Engineer: What is the target?

Analyst: It is a response regulator transcription factor from Paenibacillus, possibly just one domain of it. The site is mostly helical, with hydrophobic side chains bordered by polar and charged ones.

Engineer: Here is the target sequence: MANYSTIVYENLYLIESLIEDLEQEILQEVSNGNSNKDIAAKLLMSQRTVEYNLTRIFEKLGVRSRVEAVVEARRLKLINFSDSM

The starting design is a 93-residue minibinder: EEETEEEKKKRKRYKKKFASFFEKLIKAYAKETGASADELLSAAKKAVEKAETTDDIIKLAGLSNRLTRAVLDGGSAEALLKILEDTERSVSQ

Folding the sequences together gives this model.
């Protein structure tokens, strides 16, 4: 009812501008259901590096779990939806 | 620790953008619900003013999403204030 749509769009811009390209890739893989081990293998990095990036992502999104991160990423349109969904 | 001038400008630009964002969100929330904006605006200003580092800017980003989510989910003014105060405390860390 209030003009929240404009404000939500501004929030998207602010968050998106702070999300690094690598973090966006990791977030996409999390949304696909991949474990940290799978993500590490796919992106050619250590599991420790994946964990570090997830901590940064969670802080930027204001969440504390992978499930929450996916929910918020969808709300903020930071990830692509699967065609089969 | 030694920030470039460009990094300092970027950090200050984000602080201004988050301050403006919180003001808009809180005023819209107060208008929609009839709640007083005063405490919420004061808490948001405190959180932004305390932010001095890049990590603090990241915390403000998390705050912006948590607060927006709470507003959209129909959260009470008390719930919003708790989110703002929790973040302000963490920024001092």
């Amino acid at each position: 009812m209030a003009n929240y749509s404009t404000i939500v769009y501004e929030n998207l811009y602010l968050i998106e501008s702070l999300i690094e390209d690598l973090e966006q890739e990791i977030l996409q893989e999390v949304s696909n259901g991949n474990s940290n081990k799978d993500i590490a293998a796919k992106l050619l990095m250590s599991q420790r590096t994946v964990e570090y990036n997830l901590t940064r992502i969670f802080e930027k999104l204001g969440v504390r779990s992978r499930v929450e991160a996916v929910v918020e990423a969808r709300r903020l349109k930071l990830i692509n939806f699967s065609d089969s969904m | 620790e030694e920030e470039t001038e460009e990094e300092k400008k970027k950090r200050k630009r984000y602080k201004k953008k988050f301050a403006s964002f919180f003001e808009k969100l809180i005023k819209a929330y107060a208008k929609e619900t009839g709640a007083s904006a005063d405490e919420l605006l004061s808490a948001a200003k405190k959180a932004v003013e305390k932010a001095e580092t890049t990590d603090d800017i990241i915390k403000l980003a998390g705050l912006s999403n948590r607060l927006t989510r709470a507003v959209l989910d129909g959260g009470s003014a008390e719930a919003l204030l708790k989110i703002l105060e929790d973040t302000e405390r963490s920024v001092s860390q």

How do they meet?

Analyst: All structures and binding effects here come from prediction, not measurement. The binder's first helix lies along target Tyr4, Ile7, Leu14 and Leu18. Its third helix also reaches Tyr4, along with target Asn11, the stretch from Arg56 to Gly62, Glu72 and Arg75.

Engineer: Each mutant changes the binder, building on the best design so far. Do p.Glu32Pro and p.Thr54Met strengthen its hold on the target?

Analyst: Yes, predicted binding strengthens, and both swaps carry forward. In the first helix, Glu32 lies against target Tyr4, whereas Pro32 meets Met1. In the third, Thr54 has no steady contact, while Met54 grazes target Leu18. Both add nonpolar surface near greasy side chains, which may help, though neither can be credited alone. Binder Asn65 also gains contact with target Ile15 but loses a hydrogen bond to Asn11.

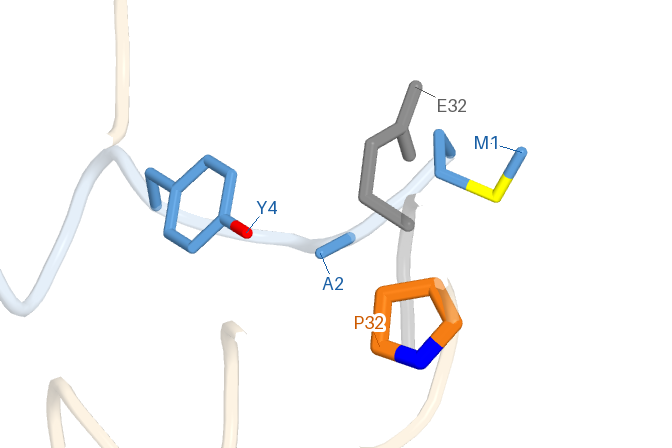
The p.Glu32Pro swap beside target Met1, Ala2 and Tyr4, with the old side chain gray, the new one orange and target residues blue. Here and below, any dashes link polar atoms that lie close in one sampled model; only those that persist from model to model count as bonds in the text.

Engineer: Claim: the mutant with p.Tyr14Met and p.Tyr29Phe binds about as well as the best design so far. True or false?

Analyst: False; it is predicted to bind better, so both swaps stay. Binder Tyr14 hydrogen-bonds to target Ser17 and rests on Leu18, and Met14 keeps only the Leu18 contact. Position 29 brushes target Tyr4 with either ring. The Ser17 bonds look dispensable, but the contacts don't explain the gain.

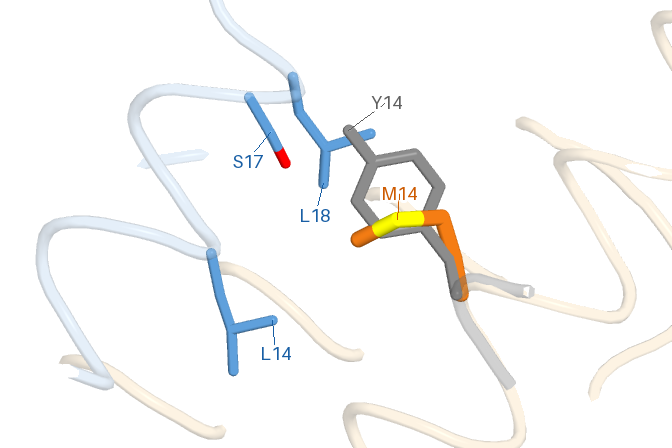
The p.Tyr14Met swap with target Leu14, Ser17 and Leu18.

Engineer: Do p.Asn65His and p.Arg66Ser weaken or strengthen binding?

Analyst: They weaken it greatly in the prediction, and are dropped. In the third helix, Asn65 hydrogen-bonds to target Glu72, Arg75 and the Leu61 backbone, while Arg66 lies against target Gly62. The mutant cannot be placed reliably on the target, so its new contacts are unknown. A bulkier histidine may not reproduce the small amide's bonding geometry, though losing the arginine could also matter.

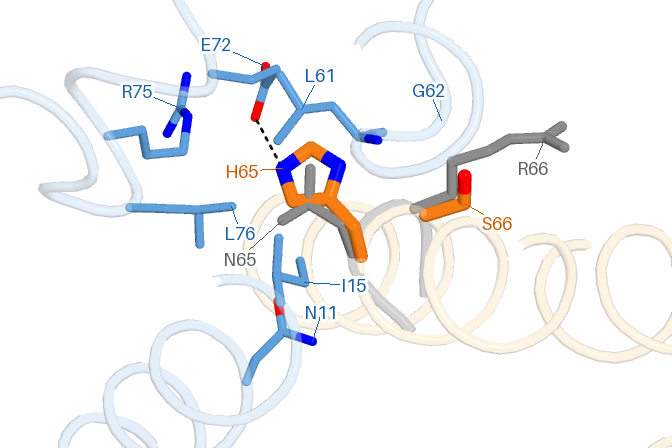
The p.Asn65His and p.Arg66Ser swaps with target Asn11, Ile15, Leu61, Gly62, Glu72, Arg75 and Leu76.

Engineer: Do p.Ala28Ser and p.Asp55Tyr give better affinity than the best design so far?

Analyst: No, predicted affinity is poorer, and neither is kept. Binder Ser28, like the alanine, only skims target Tyr4 and Ile7, putting a hydroxyl in nonpolar surroundings. Binder Tyr55 leans on target Glu59 but gives up the aspartate's salt bridge to Arg56. That lost charge pair is a plausible cost.

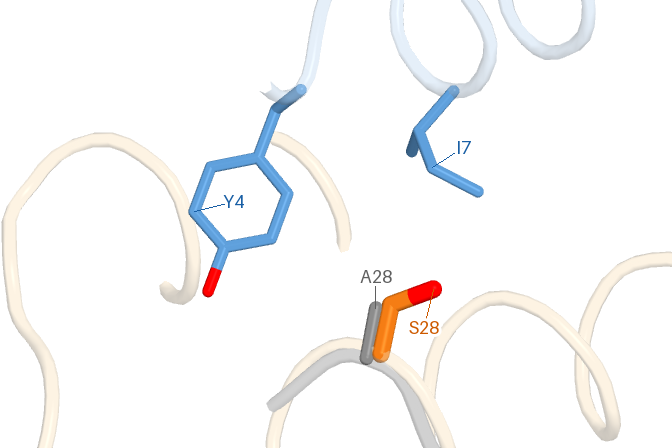
The p.Ala28Ser swap with target Tyr4 and Ile7.

Engineer: Rate p.Phe18Ile with p.Ala28Leu as positive, negative or null for affinity.

Analyst: Most likely negative, by the prediction, so both are discarded. Binder Phe18 spans target Leu14 and Leu18, but the shorter isoleucine reaches only Leu14. Binder Leu28 spreads over target Ala2, Asn3, Tyr4 and Ile7, while binder Leu72 loses target Val8. The extra contact at 28 may fail to repay those losses, or may itself crowd the interface.

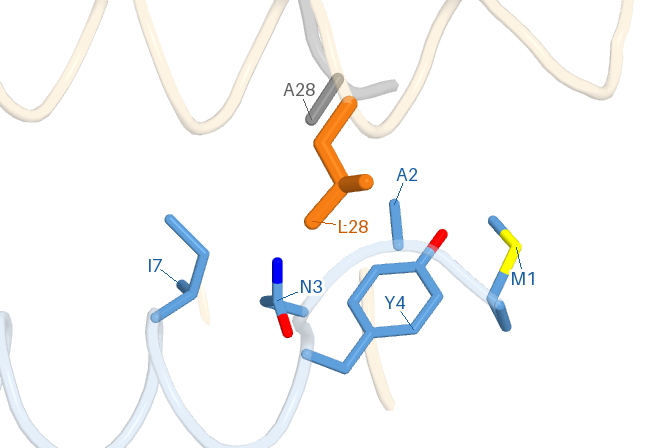
The p.Ala28Leu swap with target Met1, Ala2, Asn3, Tyr4 and Ile7.

Engineer: Do p.Phe21Met and p.Met54Gln tighten the binder's grip?

Analyst: No, modelled binding gets weaker, and the pair is set aside. Binder Phe21 covers target Ile7, Glu10, Asn11 and Leu14; methionine misses Asn11 here. Binder Gln54 grazes target Leu18 as Met54 does, but is more polar. A flexible chain may fill the space at 21 less well than a flat ring, although either swap could be responsible.

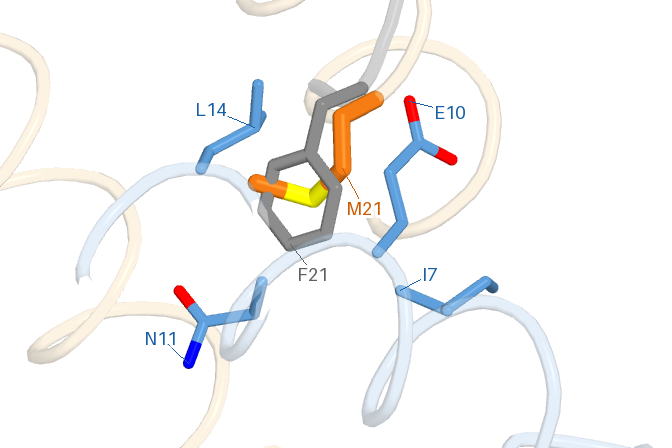
The p.Phe21Met swap with target Ile7, Glu10, Asn11 and Leu14.

Engineer: Claim: with p.Lys10Arg and p.Ile58Val, binding about equals that of the best design so far. True or false?

Analyst: True, the two are predicted to bind about equally, so the design stays unchanged. Binder Arg10 adds a hydrogen bond to the backbone of target Ser17, a residue the lysine hardly reaches. Binder Val58 sits against target Glu59 and Lys60 just as isoleucine does. Both swaps may be tolerated, or small effects may cancel.

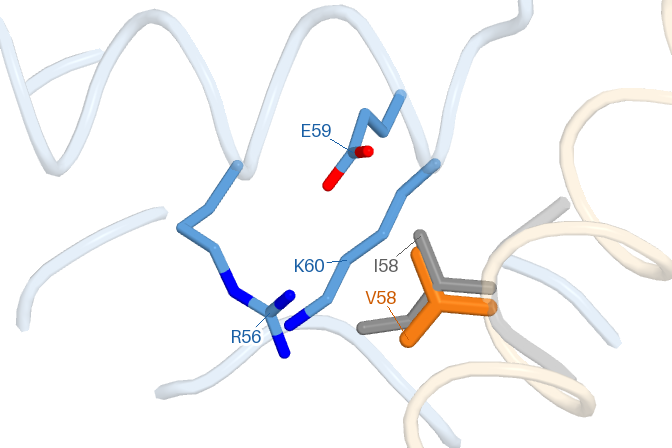
The p.Ile58Val swap with target Arg56, Glu59 and Lys60.

Engineer: Is binding weaker or stronger with p.Asp55Glu and p.Ser64Met?

Analyst: Neither; computed binding is steady, and they are not adopted. Binder Glu55 keeps the salt bridge to target Arg56 but comes near the like-charged Glu59. At binder position 64, a hydrogen bond to target Asn11 gives way to packing against Asn11, Leu14 and Ile15. Binder Asn65 loses its bonds to target Leu61 and Glu72 and finds the Lys60 backbone. Gains and losses seem to balance.

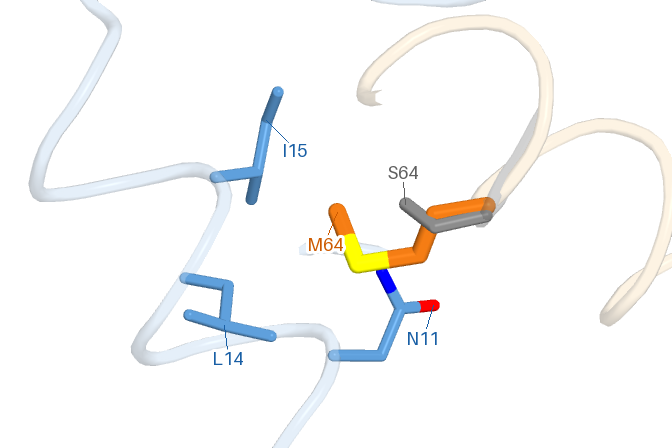
The p.Ser64Met swap with target Asn11, Leu14 and Ile15.

Engineer: Do p.Ser42Ala and p.Val71Leu improve affinity over the best design so far?

Analyst: Yes, predicted affinity is better, and both carry forward. Position 42, in the second helix, makes no steady target contact either way, though alanine generally favors helices. In the third helix, Leu71 rests on target Tyr4 as valine does, and its longer reach may fit the ring better. Binder Thr68 also gains target Val8, Pro32 gains target Ala2, and Asn65 adds a backbone hydrogen bond with target Asn11.

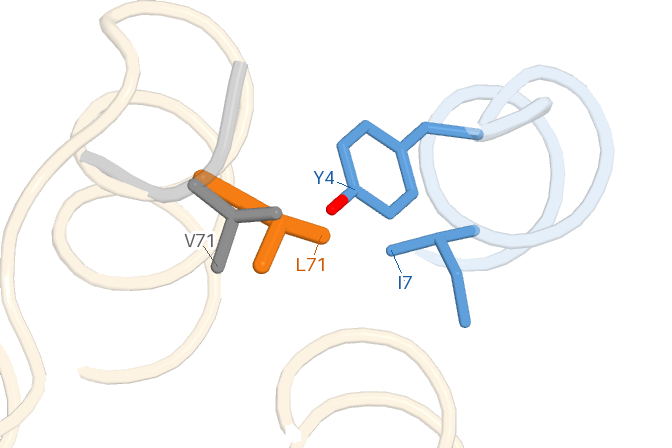
The p.Val71Leu swap with target Tyr4 and Ile7.

Engineer: Are p.Lys17Ser and p.Phe18Met positive, negative or null for affinity?

Analyst: Negative is the prediction, so neither stays. The long chain of binder Lys17 lies on target Leu14, which serine scarcely reaches. Binder Met18 holds Leu14 but loses target Leu18, just as isoleucine does. Thinner cover over these leucines probably explains the drop.

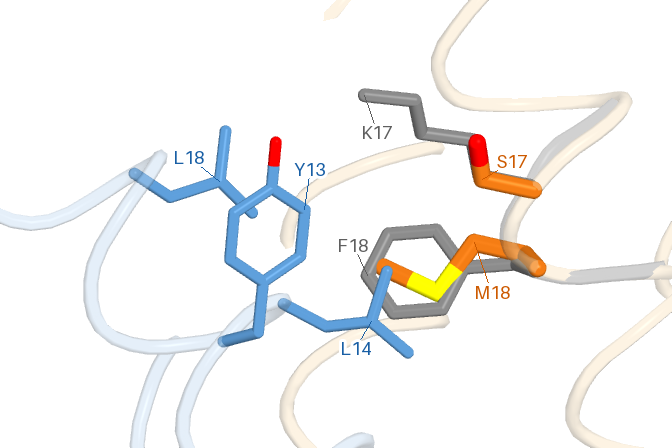
The p.Phe18Met and p.Lys17Ser swaps with target Tyr13, Leu14 and Leu18.

Engineer: Do p.Lys10Gln and p.Phe21Ile strengthen the hold on the target?

Analyst: No, binding is expected to weaken, and both are left behind. Binder Gln10 loses the lysine's faint contact with target Ser17 and Leu18. Binder Ile21 keeps target Glu10, Asn11 and Leu14 but lets go of Ile7. Binder Lys24 now meets Ile7, and Arg69 gains hydrogen bonds to the target backbone, yet these apparently cannot replace the ring.

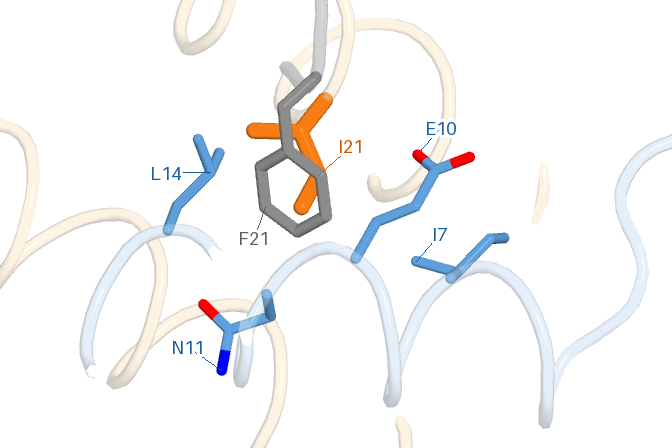
The p.Phe21Ile swap with target Ile7, Glu10, Asn11 and Leu14.

Engineer: Claim: p.Phe29Tyr with p.Leu72Thr binds about as well as the best design so far. True or false?

Analyst: True, about equally in the model, so the design keeps Phe29 and Leu72. The restored tyrosine brushes target Tyr4, where Phe29 now has no steady contact. Binder Thr72 retains Tyr4 but loses target Val8, while binder Gly62 gains a backbone hydrogen bond with target Glu59. The leucine's reach to Val8 seems not to be essential.

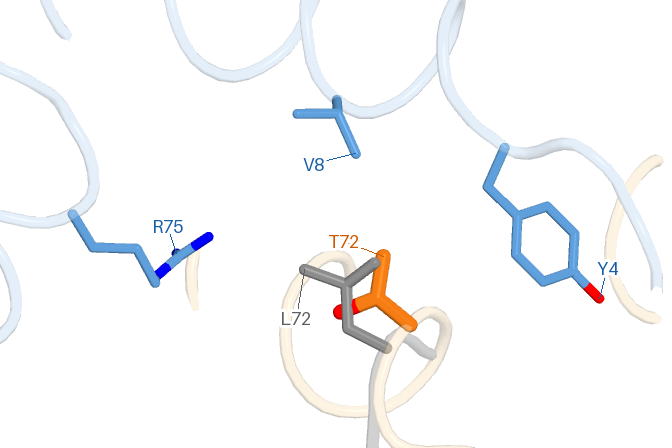
The p.Leu72Thr swap with target Tyr4, Val8 and Arg75.

Engineer: Do p.Met14Trp and p.Phe21Met weaken or strengthen binding?

Analyst: They weaken predicted binding and are not kept. Binder Trp14 extends from target Leu18 to Leu14 and Ser17, and this time Met21 keeps all the phenylalanine's partners. Binder Pro32 does lose target Ala2, and Asn65 its backbone bond with target Asn11, but the swapped residues' contacts don't explain the decline. Both Met21 mutants fare worse, hinting that shape matters beyond which residues are touched.

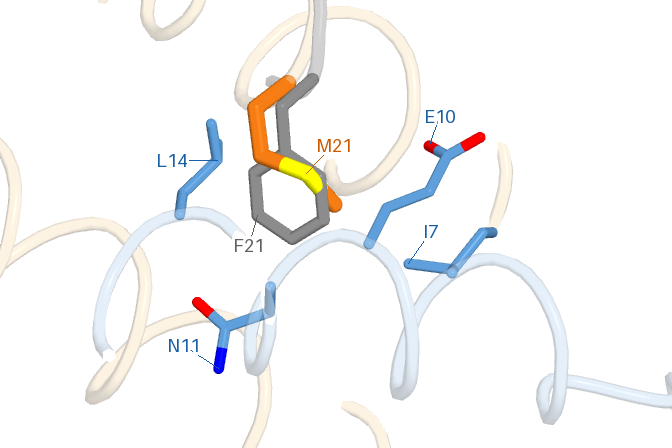
The p.Phe21Met swap with target Ile7, Glu10, Asn11 and Leu14.

Engineer: Do p.Phe21Trp and p.Leu71Arg give better affinity than the best design so far?

Analyst: No, computed affinity is far poorer, and both are dropped. Binder Trp21 keeps the same partners and adds a hydrogen bond to the target Ile7 backbone. Binder Arg71 still meets target Tyr4, but brings charge to a nonpolar contact. Binder Ile57 also loses target Leu18. The larger ring may disturb the fit, the charge may be costly to bury, or both.

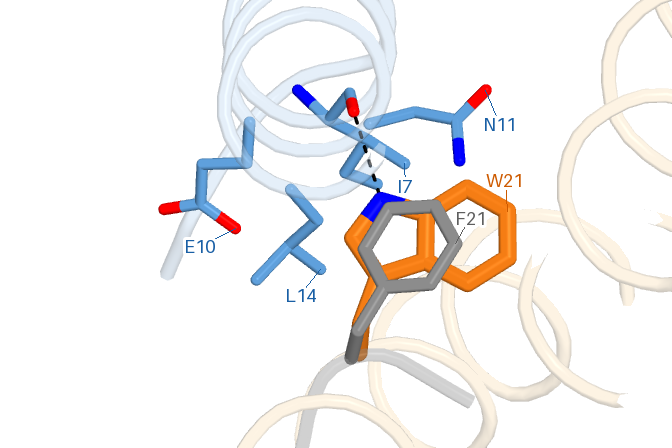
The p.Phe21Trp swap with target Ile7, Glu10, Asn11 and Leu14.

Engineer: Rate p.Thr53Ser with p.Leu71Ala: positive, negative or null?

Analyst: Most likely negative for predicted affinity, so neither is taken up. Position 53, in a binder loop, has no steady target contact with either residue. Ala71 still touches target Tyr4, but offers much less surface. Binder Thr68 loses target Val8, and Asn65 its hydrogen bonds with target Asn11. The smaller side chain at 71 is the likelier cause.

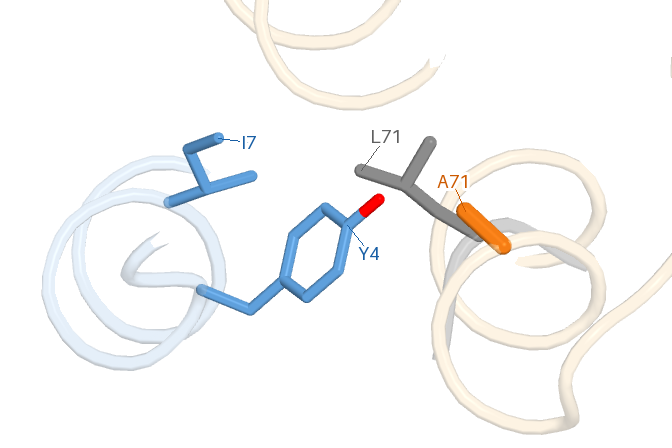
The p.Leu71Ala swap with target Tyr4 and Ile7.

Engineer: Do p.Leu25Phe and p.Leu71Asp strengthen the binder's hold?

Analyst: No, predicted binding gets much weaker, and both are discarded. Binder Phe25 sits on target Ile7 as leucine does, though it is bulkier. Binder Asp71 hardly reaches target Tyr4, and Thr68 loses target Asn11. A short, charged side chain probably suits this spot poorly, although Phe25 may contribute.

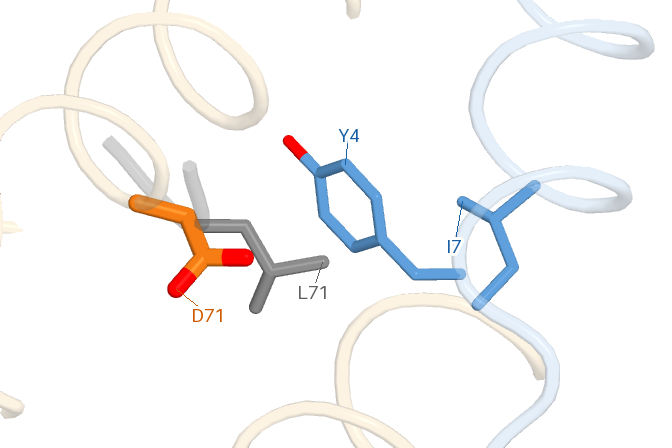
The p.Leu71Asp swap with target Tyr4 and Ile7.

Engineer: Which design is best overall?

Analyst: The one carrying p.Tyr14Met, p.Tyr29Phe, p.Glu32Pro, p.Ser42Ala, p.Thr54Met and p.Val71Leu. It is predicted to bind far better than the starting design, with a confidently modelled interface. Its sequence is: EEETEEEKKKRKRMKKKFASFFEKLIKAFAKPTGASADELLAAAKKAVEKAETMDDIIKLAGLSNRLTRALLDGGSAEALLKILEDTERSVSQ

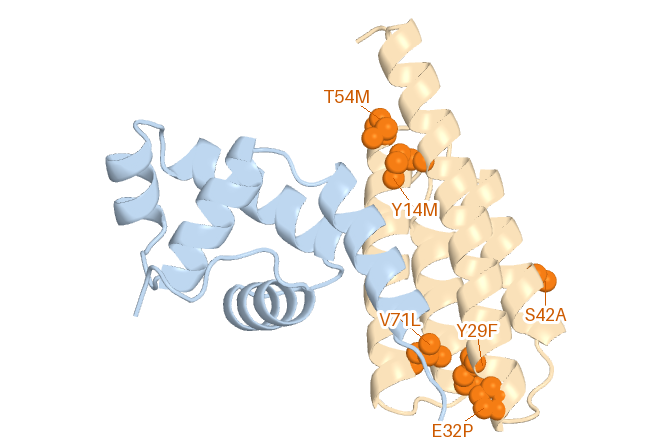
The whole final complex, with the target pale blue, the binder pale orange and side chains that differ from the start as orange spheres.

Engineer: What does this target want from a binder?

Analyst: The swaps come in pairs, so single positions are inferences. The predictions favor phenylalanine at binder position 18, across target Leu14 and Leu18, and at 21, between target Ile7 and Leu14. They favor leucine at 71 against target Tyr4, with methionine at 14 and proline at 32 on the edges. On the polar side, they favor keeping Asn65 and Arg66, with the asparagine bonding to target Asn11, Leu61, Glu72 and Arg75, and an acid at 55 facing target Arg56.

They argue against charged or very small residues at 71, against replacing either of those phenylalanines, and against adding bulk merely to touch more of the target.